The target is a DUF1456 family protein from Ferrimonas, possibly a single domain of it: MINNDVLRMVRDLLEYDDATMTDVFALAEHTIDVDTVHAMLLTNGDQNYQKCDDELLATFLNGLINKLRGKKEGALPLAETHINNNGVFMKLRIALNLQAEQVLETLALGGVELSKHELSAFFRKPNNKHYRDCNDATLVAFLRGAALR

The starting design is a minibinder of 74 residues: MSYFDKYSFDELDDMLDAYFDYAEEHGLDSDLLDDIDEALLRLSEIAEYGDTPQRPVEEQYFNEKLERLERIMQ

Backbone model:
Amino acid sequence: MINNDVLRMVRDLLEYDDATMTDVFALAEHTIDVDTVHAMLLTNGDQNYQKCDDELLATFLNGLINKLRGKKEGALPLAETHINNNGVFMKLRIALNLQAEQVLETLALGGVELSKHELSAFFRKPNNKHYRDCNDATLVAFLRGAALR
Amino acid sequence: MSYFDKYSFDELDDMLDAYFDYAEEHGLDSDLLDDIDEALLRLSEIAEYGDTPQRPVEEQYFNEKLERLERIMQ
């Protein structure tokens, strides 16, 4: 699963058009033209496809948090230059304002059943010995379940 | 008395990590620990992504749960 797949699944989940997706980037103080956003929403086989790198995905997800949670007092965190599935999952959970029980229900709707303990392992610091890598299937299940809520 | 007056988020995370190790080593149920860990995660979200009026309520919940855990572990 590539970063562009995450963008498309979030667009589909929230039913955003290209202009709205562009505004999400702007909420993270990143100006991007709508044609670039459109190109990143194309499939990898399209002639006009444009890759979304990790920093750009993290920027989008920070903007999504601001859009869905409202911009709060305090500095917006800088976007990570590298982001894995755990980081993507964390930002999506924050944006959608879901607690552990709701995340587990969302995963179950998407076909993945985890215990609360297994879920918490995704959100620990990467250097924690109880940290667990989130695989693509789990992240996809969360996004599919979120669309079904 | 708040654990947040004595400890940083990193220190509390380390304390919870040690309690998880102990529970795993002794085959103990982790339900209370999972609740405490989730509360610390919510508080770190408030600190990182914006302050909310719910921070005192979340801190009280965390403090009550961790106090209970520490009494059980004595």
């Amino acid at each position: 699963m590539i970063n562009n797949d995450v963008l498309r699944m979030v667009r589909d989940l929230l039913e955003y058009d290209d202009a709205t997706m562009t505004d999400v980037f702007a909420l993270a103080e990143h100006t991007i033209d709508v044609d670039t956003v459109h190109a990143m929403l194309l499939t990898n086989g399209d002639q006009n496809y444009q890759k979304c790198d990790d920093e750009l995905l993290a920027t989008f997800l920070n903007g999504l948090i601001n859009k869905l949670r409202g911009k709060k007092e305090g500095a917006l965190p800088l976007a990570e230059t590298h982001i894995n599935n755990n980081g993507v999952f964390m930002k999506l959970r924050i944006a959608l304002n879901l607690q552990a029980e709701q995340v587990l229900e969302t995963l179950a709707l998407g076909g993945v059943e985890l215990s609360k303990h297994e879920l918490s392992a995704f959100f620990r610091k990467p250097n924690n010995k109880h940290y667990r890598d989130c695989n693509d299937a789990t992240l996809v299940a969360f996004l599919r379940g979120a669309a079904l809520r | 008395m708040s654990y947040f007056d004595k400890y940083s988020f990193d220190e509390l995370d380390d304390m919870l990590d040690a309690y998880f190790d102990y529970a795993e080593e002794h085959g103990l149920d982790s339900d209370l620990l999972d609740d405490i860990d989730e509360a610390l995660l919510r508080l770190s979200e408030i600190a990182e992504y914006g302050d909310t009026p719910q921070r005192p309520v979340e801190e009280q919940y965390f403090n009550e749960k961790l106090e209970r855990l520490e009494r059980i572990m004595q």

The site on the target is rich in positive charge. Its helices contribute R69, K91, R93 and K116, and its loops add K72, R124, K125 and K129. Among these lie the nonpolar I65, P77, M90, I94, A100 and F123, along with polar residues such as N62, H117 and S120.

The binder meets this surface with two helices. Helix 1 presents F20 and a row of aspartates to the target's loop from R124 to H130. Helix 2 runs across the rest of the site, from D34 beside the target's H117 to Y49 beside its I65. Nothing here is measured in a laboratory: both the structures and the effect of each change are computed.

## Trial 1: D34Y/E45A

The paired change D34Y/E45A, on helix 2, is predicted to boost binding. The binder's D34 lies against the target's K116 and H117 and hydrogen bonds to H117. Tyrosine keeps that bond and rests on H117 and S120. Further along, the binder's E45 lies on the target's M90 and I94, while the smaller alanine touches only I94.

Removing a carboxylate from a nonpolar patch may spare the cost of stripping away its water, and a ring offers more surface for packing, but this trial cannot divide the credit. The binder also gains a salt bridge from D13 to the target's K125, and backbone hydrogen bonds from A47 and E48 to the target's K72. Both changes are carried forward.

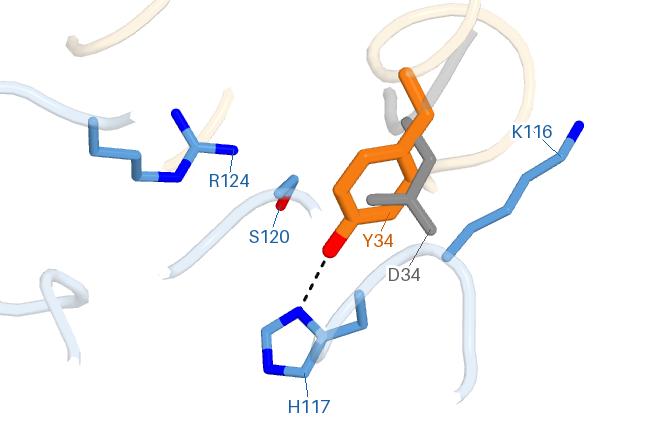
D34Y beside the target's K116, H117, S120 and R124, with the old side chain in gray, the new one in orange and target residues in blue. Throughout, dashed lines are the polar contacts of just the one model drawn; a bond that most other predictions lack is treated as absent in the text.

## Trial 2: D37H

With D37H, predicted affinity increases. In the best design so far, the binder's D37 on helix 2 only grazes the target's R124. Histidine reaches S120 and F123 as well, though all its contacts are light, and the backbone bond from the binder's A47 to the target's K72 disappears. A polar ring may suit this partly polar, partly aromatic spot, but such faint contacts do not really explain the gain. H37 is kept.

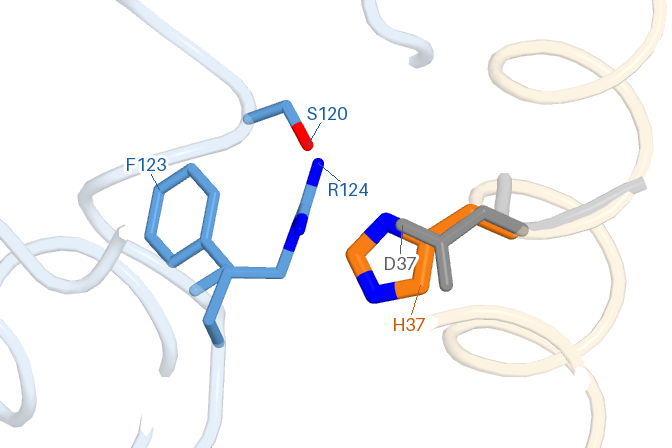
D37H with the target's S120, F123 and R124.

## Trial 3: D13Q/H37L

Combining D13Q and H37L is predicted to diminish binding. On helix 1, the binder's D13 forms a salt bridge with the target's K125; glutamine still lies against the lysine but has no charge to pair with it. On helix 2, L37 brushes the target's S120 and R124 and no longer reaches F123. The missing charge, the missing ring or both could be responsible. Neither change is retained.

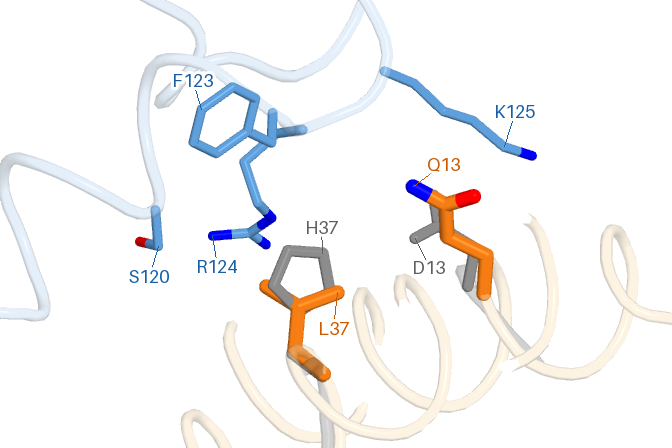
D13Q/H37L with the target's S120, F123, R124 and K125.

## Trial 4: E38P

Predicted affinity decreases sharply with E38P. The binder's E38, in the middle of helix 2, forms a salt bridge with the target's R93 and sits against A100. With proline there, the complex cannot be modelled reliably, so there are no new contacts to interpret. Proline removes the charge and also lacks the backbone NH that a helix needs, so it probably disturbs the helix as well as the charge pair. E38 stays.

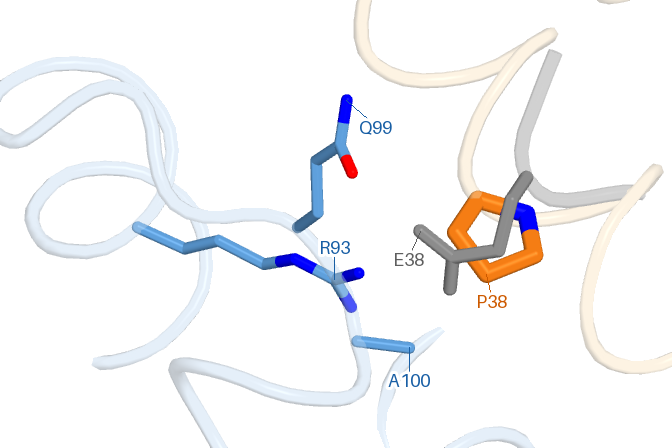
E38P with the target's R93, Q99 and A100.

## Trial 5: Y49L

Y49L is predicted to diminish binding greatly. Toward the end of helix 2, the binder's Y49 lies on the target's I65, P77 and I94 and hydrogen bonds to N62 and K91. Leucine keeps I65 and picks up R69, but loses the other partners. Nonpolar character alone seems insufficient in this pocket, which suits a broad ring with a polar tip. The binder's H37 draws closer to the target's S120 and R124 without making up the difference, and the tyrosine remains.

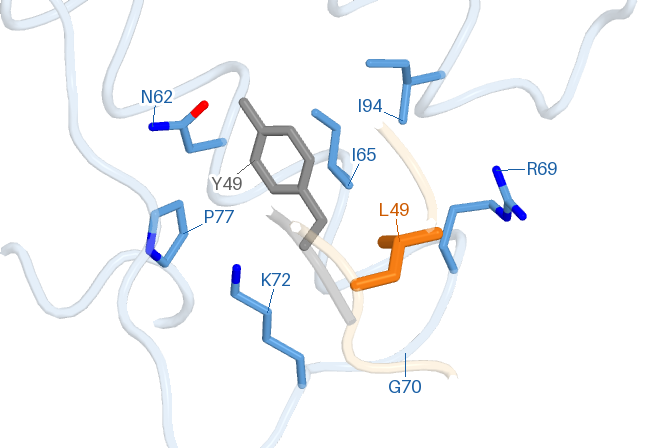
Y49L with the target's N62, I65, R69, G70, K72, P77 and I94.

## Trial 6: F20Y/L41M

Making F20Y and L41M together brings a large decrease in predicted affinity. Both binder positions keep their partners: residue 20 on helix 1 rests on the target's R124, and residue 41 on helix 2 rests on M90 and F123. The more visible shift is at the binder's Y34, which loses its bond and packing with the target's H117 and now touches A100. An added hydroxyl or a longer, more flexible chain might alter how the helices sit, but neither can be singled out. Both are set aside.

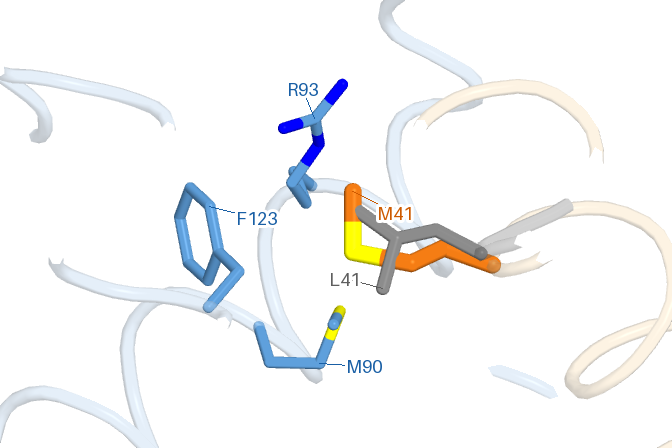
L41M with the target's M90, R93 and F123.

## Trial 7: L41W

On its own, L41W is predicted to diminish binding. Tryptophan keeps the leucine's contacts with the target's M90 and F123 and spreads onto R93 and I94. Meanwhile, on helix 1, the binder's D14 loses its salt bridge to the target's K125, and E24 loses a hydrogen bond to H130. The large ring may nudge the binder out of its preferred position, so touching more of the target need not mean a better fit. L41 is left in place.

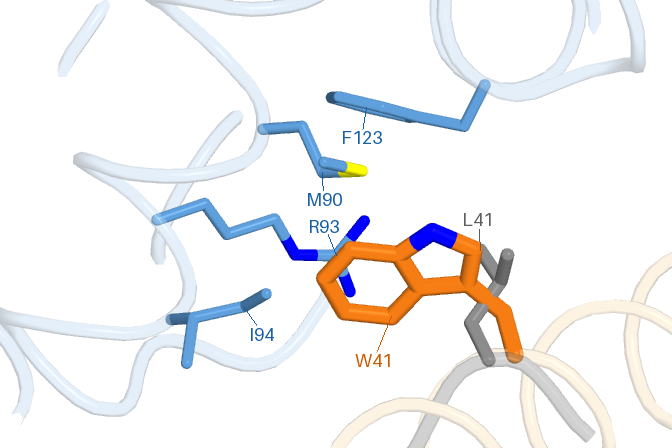
L41W with the target's M90, R93, I94 and F123.

## Trial 8: L41V

Predicted affinity decreases with L41V. Valine touches the same target residues as leucine, M90 and F123, and the binder's H37 and E38 even gain hydrogen bonds to the target's S120 and the backbone of A100. The contacts therefore leave the loss unexplained. Valine is shorter and less suited to a helix, so it may fill the space less well. With both a larger and a smaller residue faring worse, leucine appears well matched here, and it stays.

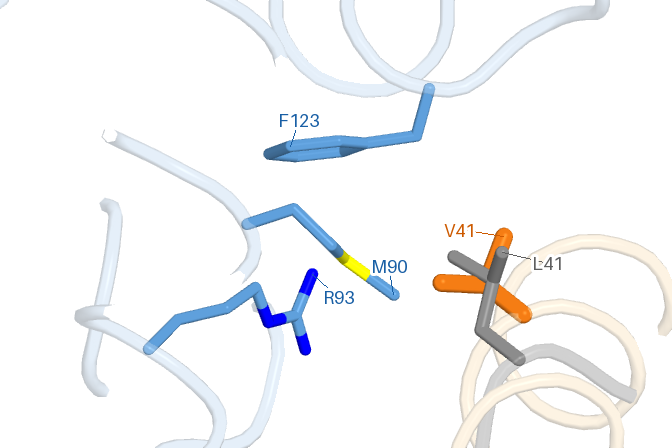
L41V with the target's M90, R93 and F123.

## Trial 9: Y34R

The change Y34R is predicted to diminish binding substantially. Like the binder's tyrosine, arginine lies against the target's K116, H117 and S120 and hydrogen bonds to H117. The likelier difference is charge, since arginine sets a positive group beside K116 on an already basic surface. The distant salt bridge between the binder's D10 and the target's K125 also goes. The design keeps Y34.

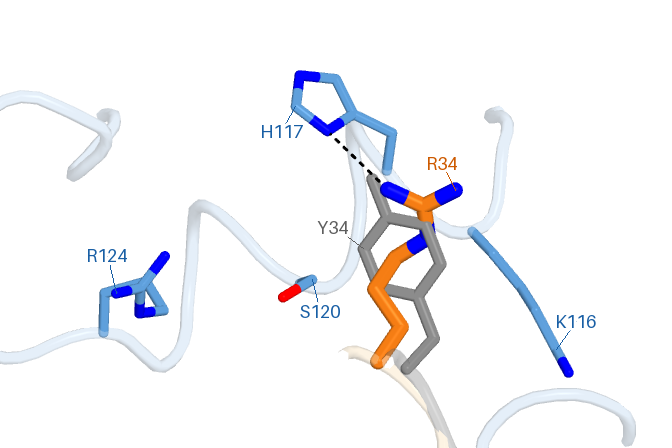
Y34R with the target's K116, H117, S120 and R124.

## Trial 10: E38Q

With E38Q, predicted affinity decreases steeply. Glutamine has nearly the shape of glutamate and still touches the target's A100, but the salt bridge to R93 becomes a hydrogen bond from a neutral group. The binder's D13 also loses its bridge to the target's K125. Because glutamine is comfortable in a helix, this trial points to the negative charge more clearly than the proline does. The change is not adopted.

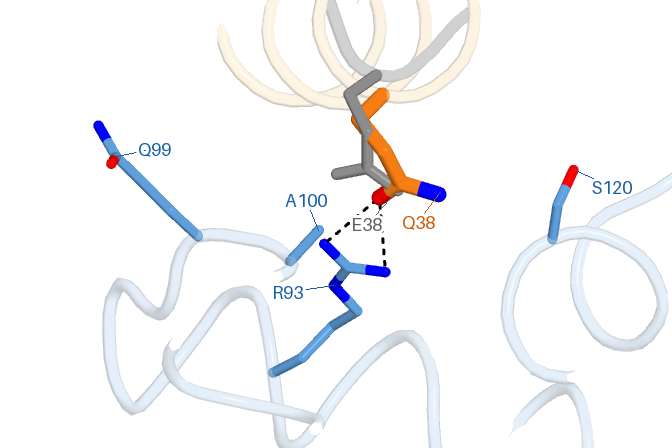
E38Q with the target's R93, Q99, A100 and S120.

## Trial 11: D14Y/Y34Q

Together, D14Y and Y34Q are predicted to diminish binding by a wide margin. The binder's D14 pairs with the target's K125, whereas Y14 finds no lasting partner, and the neighboring D13 loses its bridge to K125 too. Q34 hydrogen bonds to the target's H117 and S120 but packs only against H117, giving up K116. Weaker charge pairing on helix 1 and reduced packing on helix 2 are both plausible causes. The best design so far is unchanged.

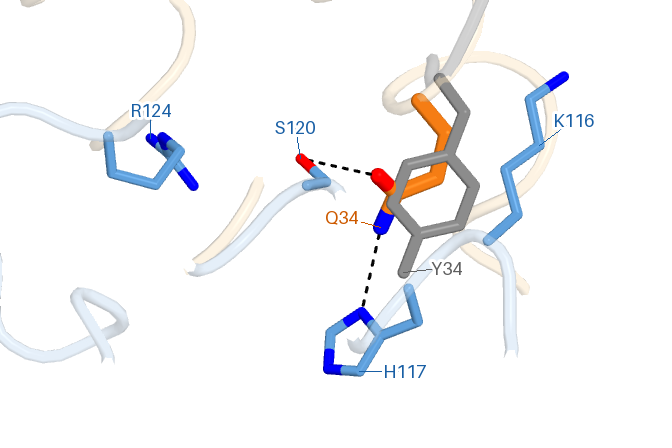
Y34Q with the target's K116, H117, S120 and R124.

## Trial 12: E38D

E38D is predicted to boost binding strongly. Aspartate, one methylene shorter than glutamate, keeps the salt bridge to the target's R93 and the contact with A100, and adds a hydrogen bond to the backbone of A100. The shorter chain seems to hold its charge where it can serve both partners. That backbone bond also appears with E38 in the less favorable L41 variants, so it is no guarantee by itself.

Elsewhere, the binder's D31 gains a salt bridge to the target's K116. The improvement comes even though the binder's D14 loses its bridge to the target's K125 and the binder's R42 moves near the like charge of the target's R93. D38 joins the best design so far.

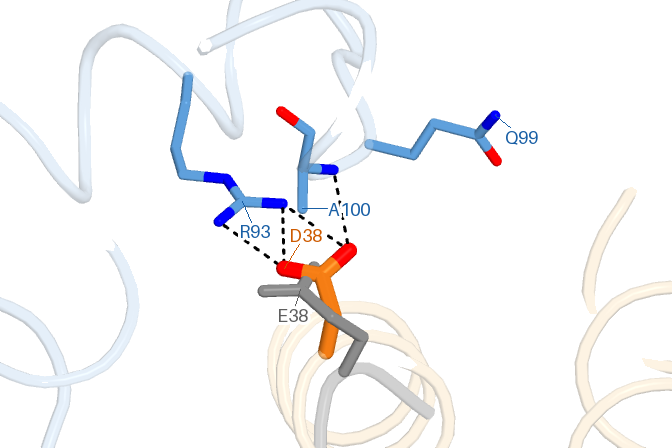
E38D with the target's R93, Q99 and A100.

## Trial 13: D35E/A45K

Predicted affinity decreases markedly with D35E/A45K, both on helix 2. The binder's E35 preserves the salt bridge that D35 makes with the target's K116, but comes close to the target's negatively charged E101. K45 stretches across the target's M90 and I94, putting a charged side chain back on the nonpolar patch. The binder's D31 loses the target's K116, and Y49 loses I94, perhaps crowded by the lysine. Either change could do harm, and neither is kept.

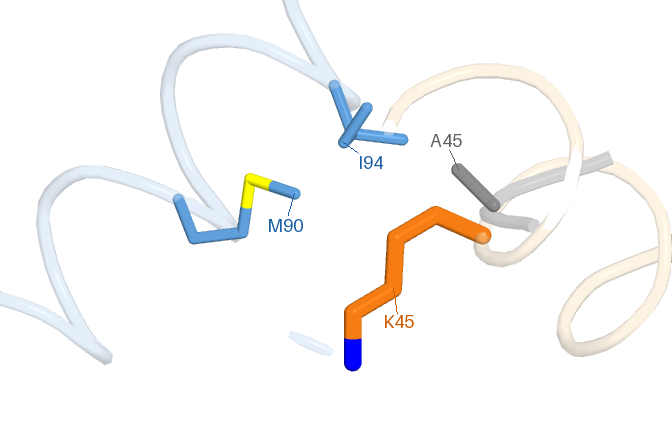
A45K with the target's M90 and I94.

## Trial 14: Y49Q

Y49Q is predicted to diminish binding severely. The tyrosine's hydrogen bonds to the target's N62 and K91 vanish, along with its firm seat on I65, P77 and I94. Glutamine merely skims I65, N66, R69, G70 and K72. Leucine offers nonpolar surface and glutamine offers polar groups, yet both fall far short, suggesting that the pocket favors tyrosine's combination of the two. Y49 stays.

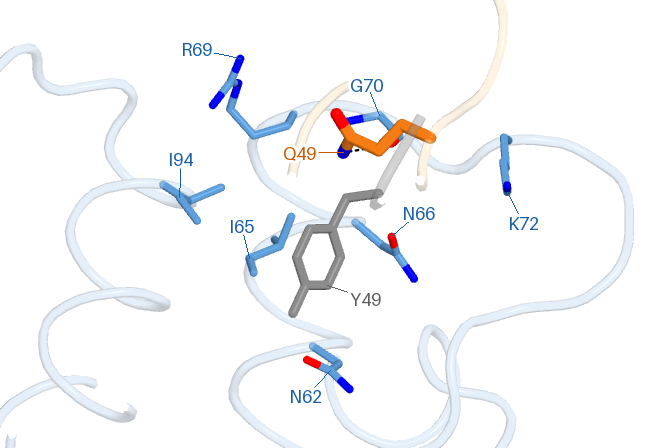
Y49Q with the target's N62, I65, N66, R69, G70, K72 and I94.

## Trial 15: Y34D

Y34D, which restores the starting residue, leaves predicted affinity essentially unchanged. Aspartate gives up the target's S120 but retains the contacts with K116 and H117, including the hydrogen bond to H117. The binder's F20 regains the target's H117, and D14 pairs with K125 again.

The ring is thus dispensable in this setting, perhaps because a negative charge near the target's K116 compensates for it. This hints that E45A supplies the gain in trial 1, although the design has changed since then. With no advantage to the reversal, Y34 remains.

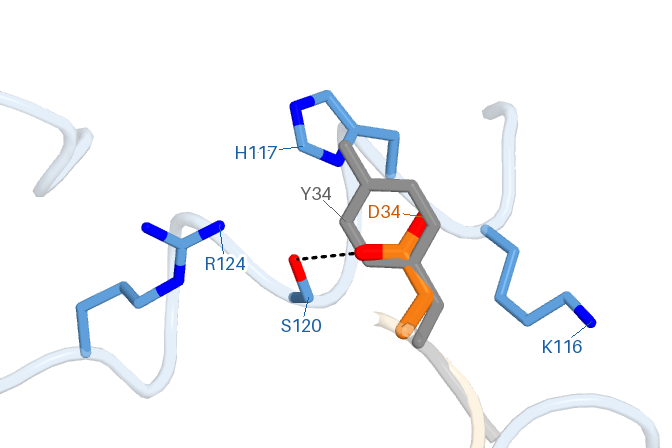
Y34D with the target's K116, H117, S120 and R124.

## Trial 16: E24K

With E24K, predicted affinity holds about steady. The binder's E24 on helix 1 forms a salt bridge with the target's K129, while lysine makes no persistent contact. The lost bridge probably contributes little because it lies at the edge of the site, where the binder's D21 also pairs with K129 and a flexible lysine can turn toward water. E24 is retained.

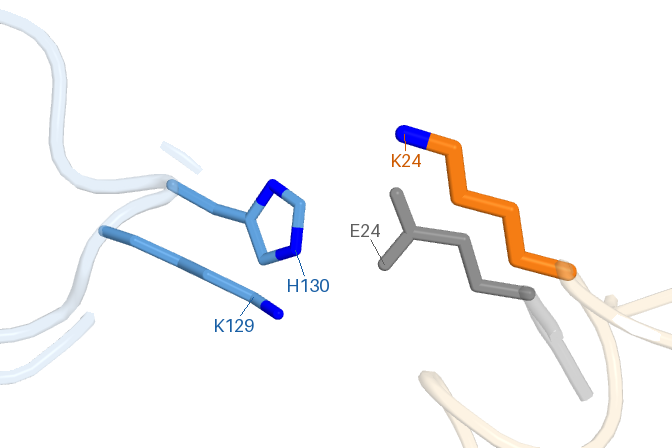
E24K with the target's K129 and H130.

## Trial 17: F20Y/D51N

The pair F20Y/D51N is predicted to diminish binding. The binder's Y20 rests on the target's R124, as phenylalanine does. In the loop after helix 2, the binder's D51 has no regular partner, whereas N51 lies against the target's R69 and hydrogen bonds to both its side chain and its backbone. Despite these additions the design loses ground, and the bridge from the binder's D31 to the target's K116 disappears.

F20Y occurs in two unfavorable pairs but never alone, so it is only a suspect; D51N also removes a negative charge near a basic surface. Neither change is carried forward.

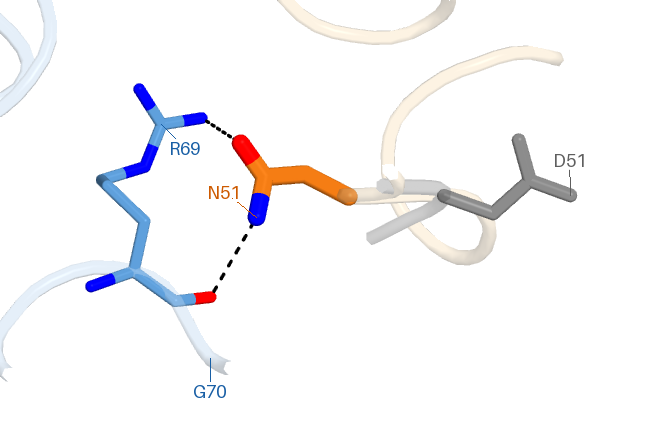
D51N with the target's R69 and G70.

## The resulting design

The best design overall is that of trial 12, carrying D34Y/D37H/E38D/E45A. Its interface is modelled with confidence, and its predicted affinity is far higher than that of the starting design.

Its sequence is: MSYFDKYSFDELDDMLDAYFDYAEEHGLDSDLLYDIHDALLRLSAIAEYGDTPQRPVEEQYFNEKLERLERIMQ

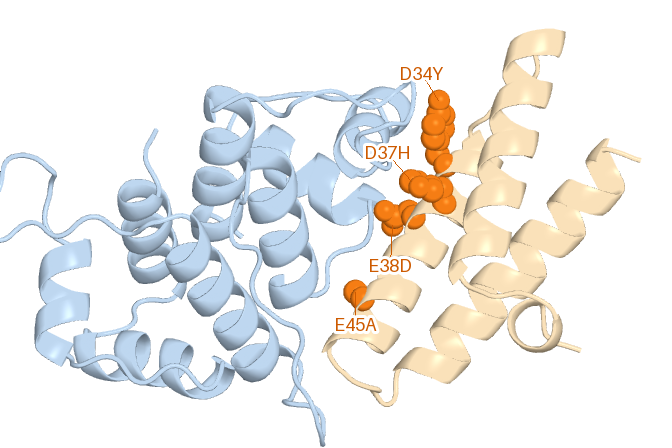
The whole final complex, with the target in pale blue, the binder in pale orange and the side chains that differ from the start as orange spheres.

## What this target wants

The predictions favor an interface carried by binder positions 38, 41 and 49 on helix 2. Position 38 needs a negative charge facing the target's R93, best supplied by aspartate, which also reaches the backbone of A100. Position 41 prefers leucine on the target's M90 and F123. Position 49 calls for tyrosine, with its ring on the target's I65, P77 and I94 and hydrogen bonds to N62 and K91.

Around these, the predictions favor histidine over aspartate at binder position 37, and accept either tyrosine or aspartate at 34. Small, uncharged alanine appears to suit position 45, though it is never tested alone. Acidic binder residues complement the target's K116, R124, K125 and K129, but their salt bridges are unequal in value, and the one from E24 is expendable.

The predictions argue against glutamine or proline at binder position 38, tryptophan or valine at 41, leucine or glutamine at 49, and arginine at 34. Lysine at 45, methionine at 41 and tyrosine at 20 warrant caution, although the evidence comes only from paired changes.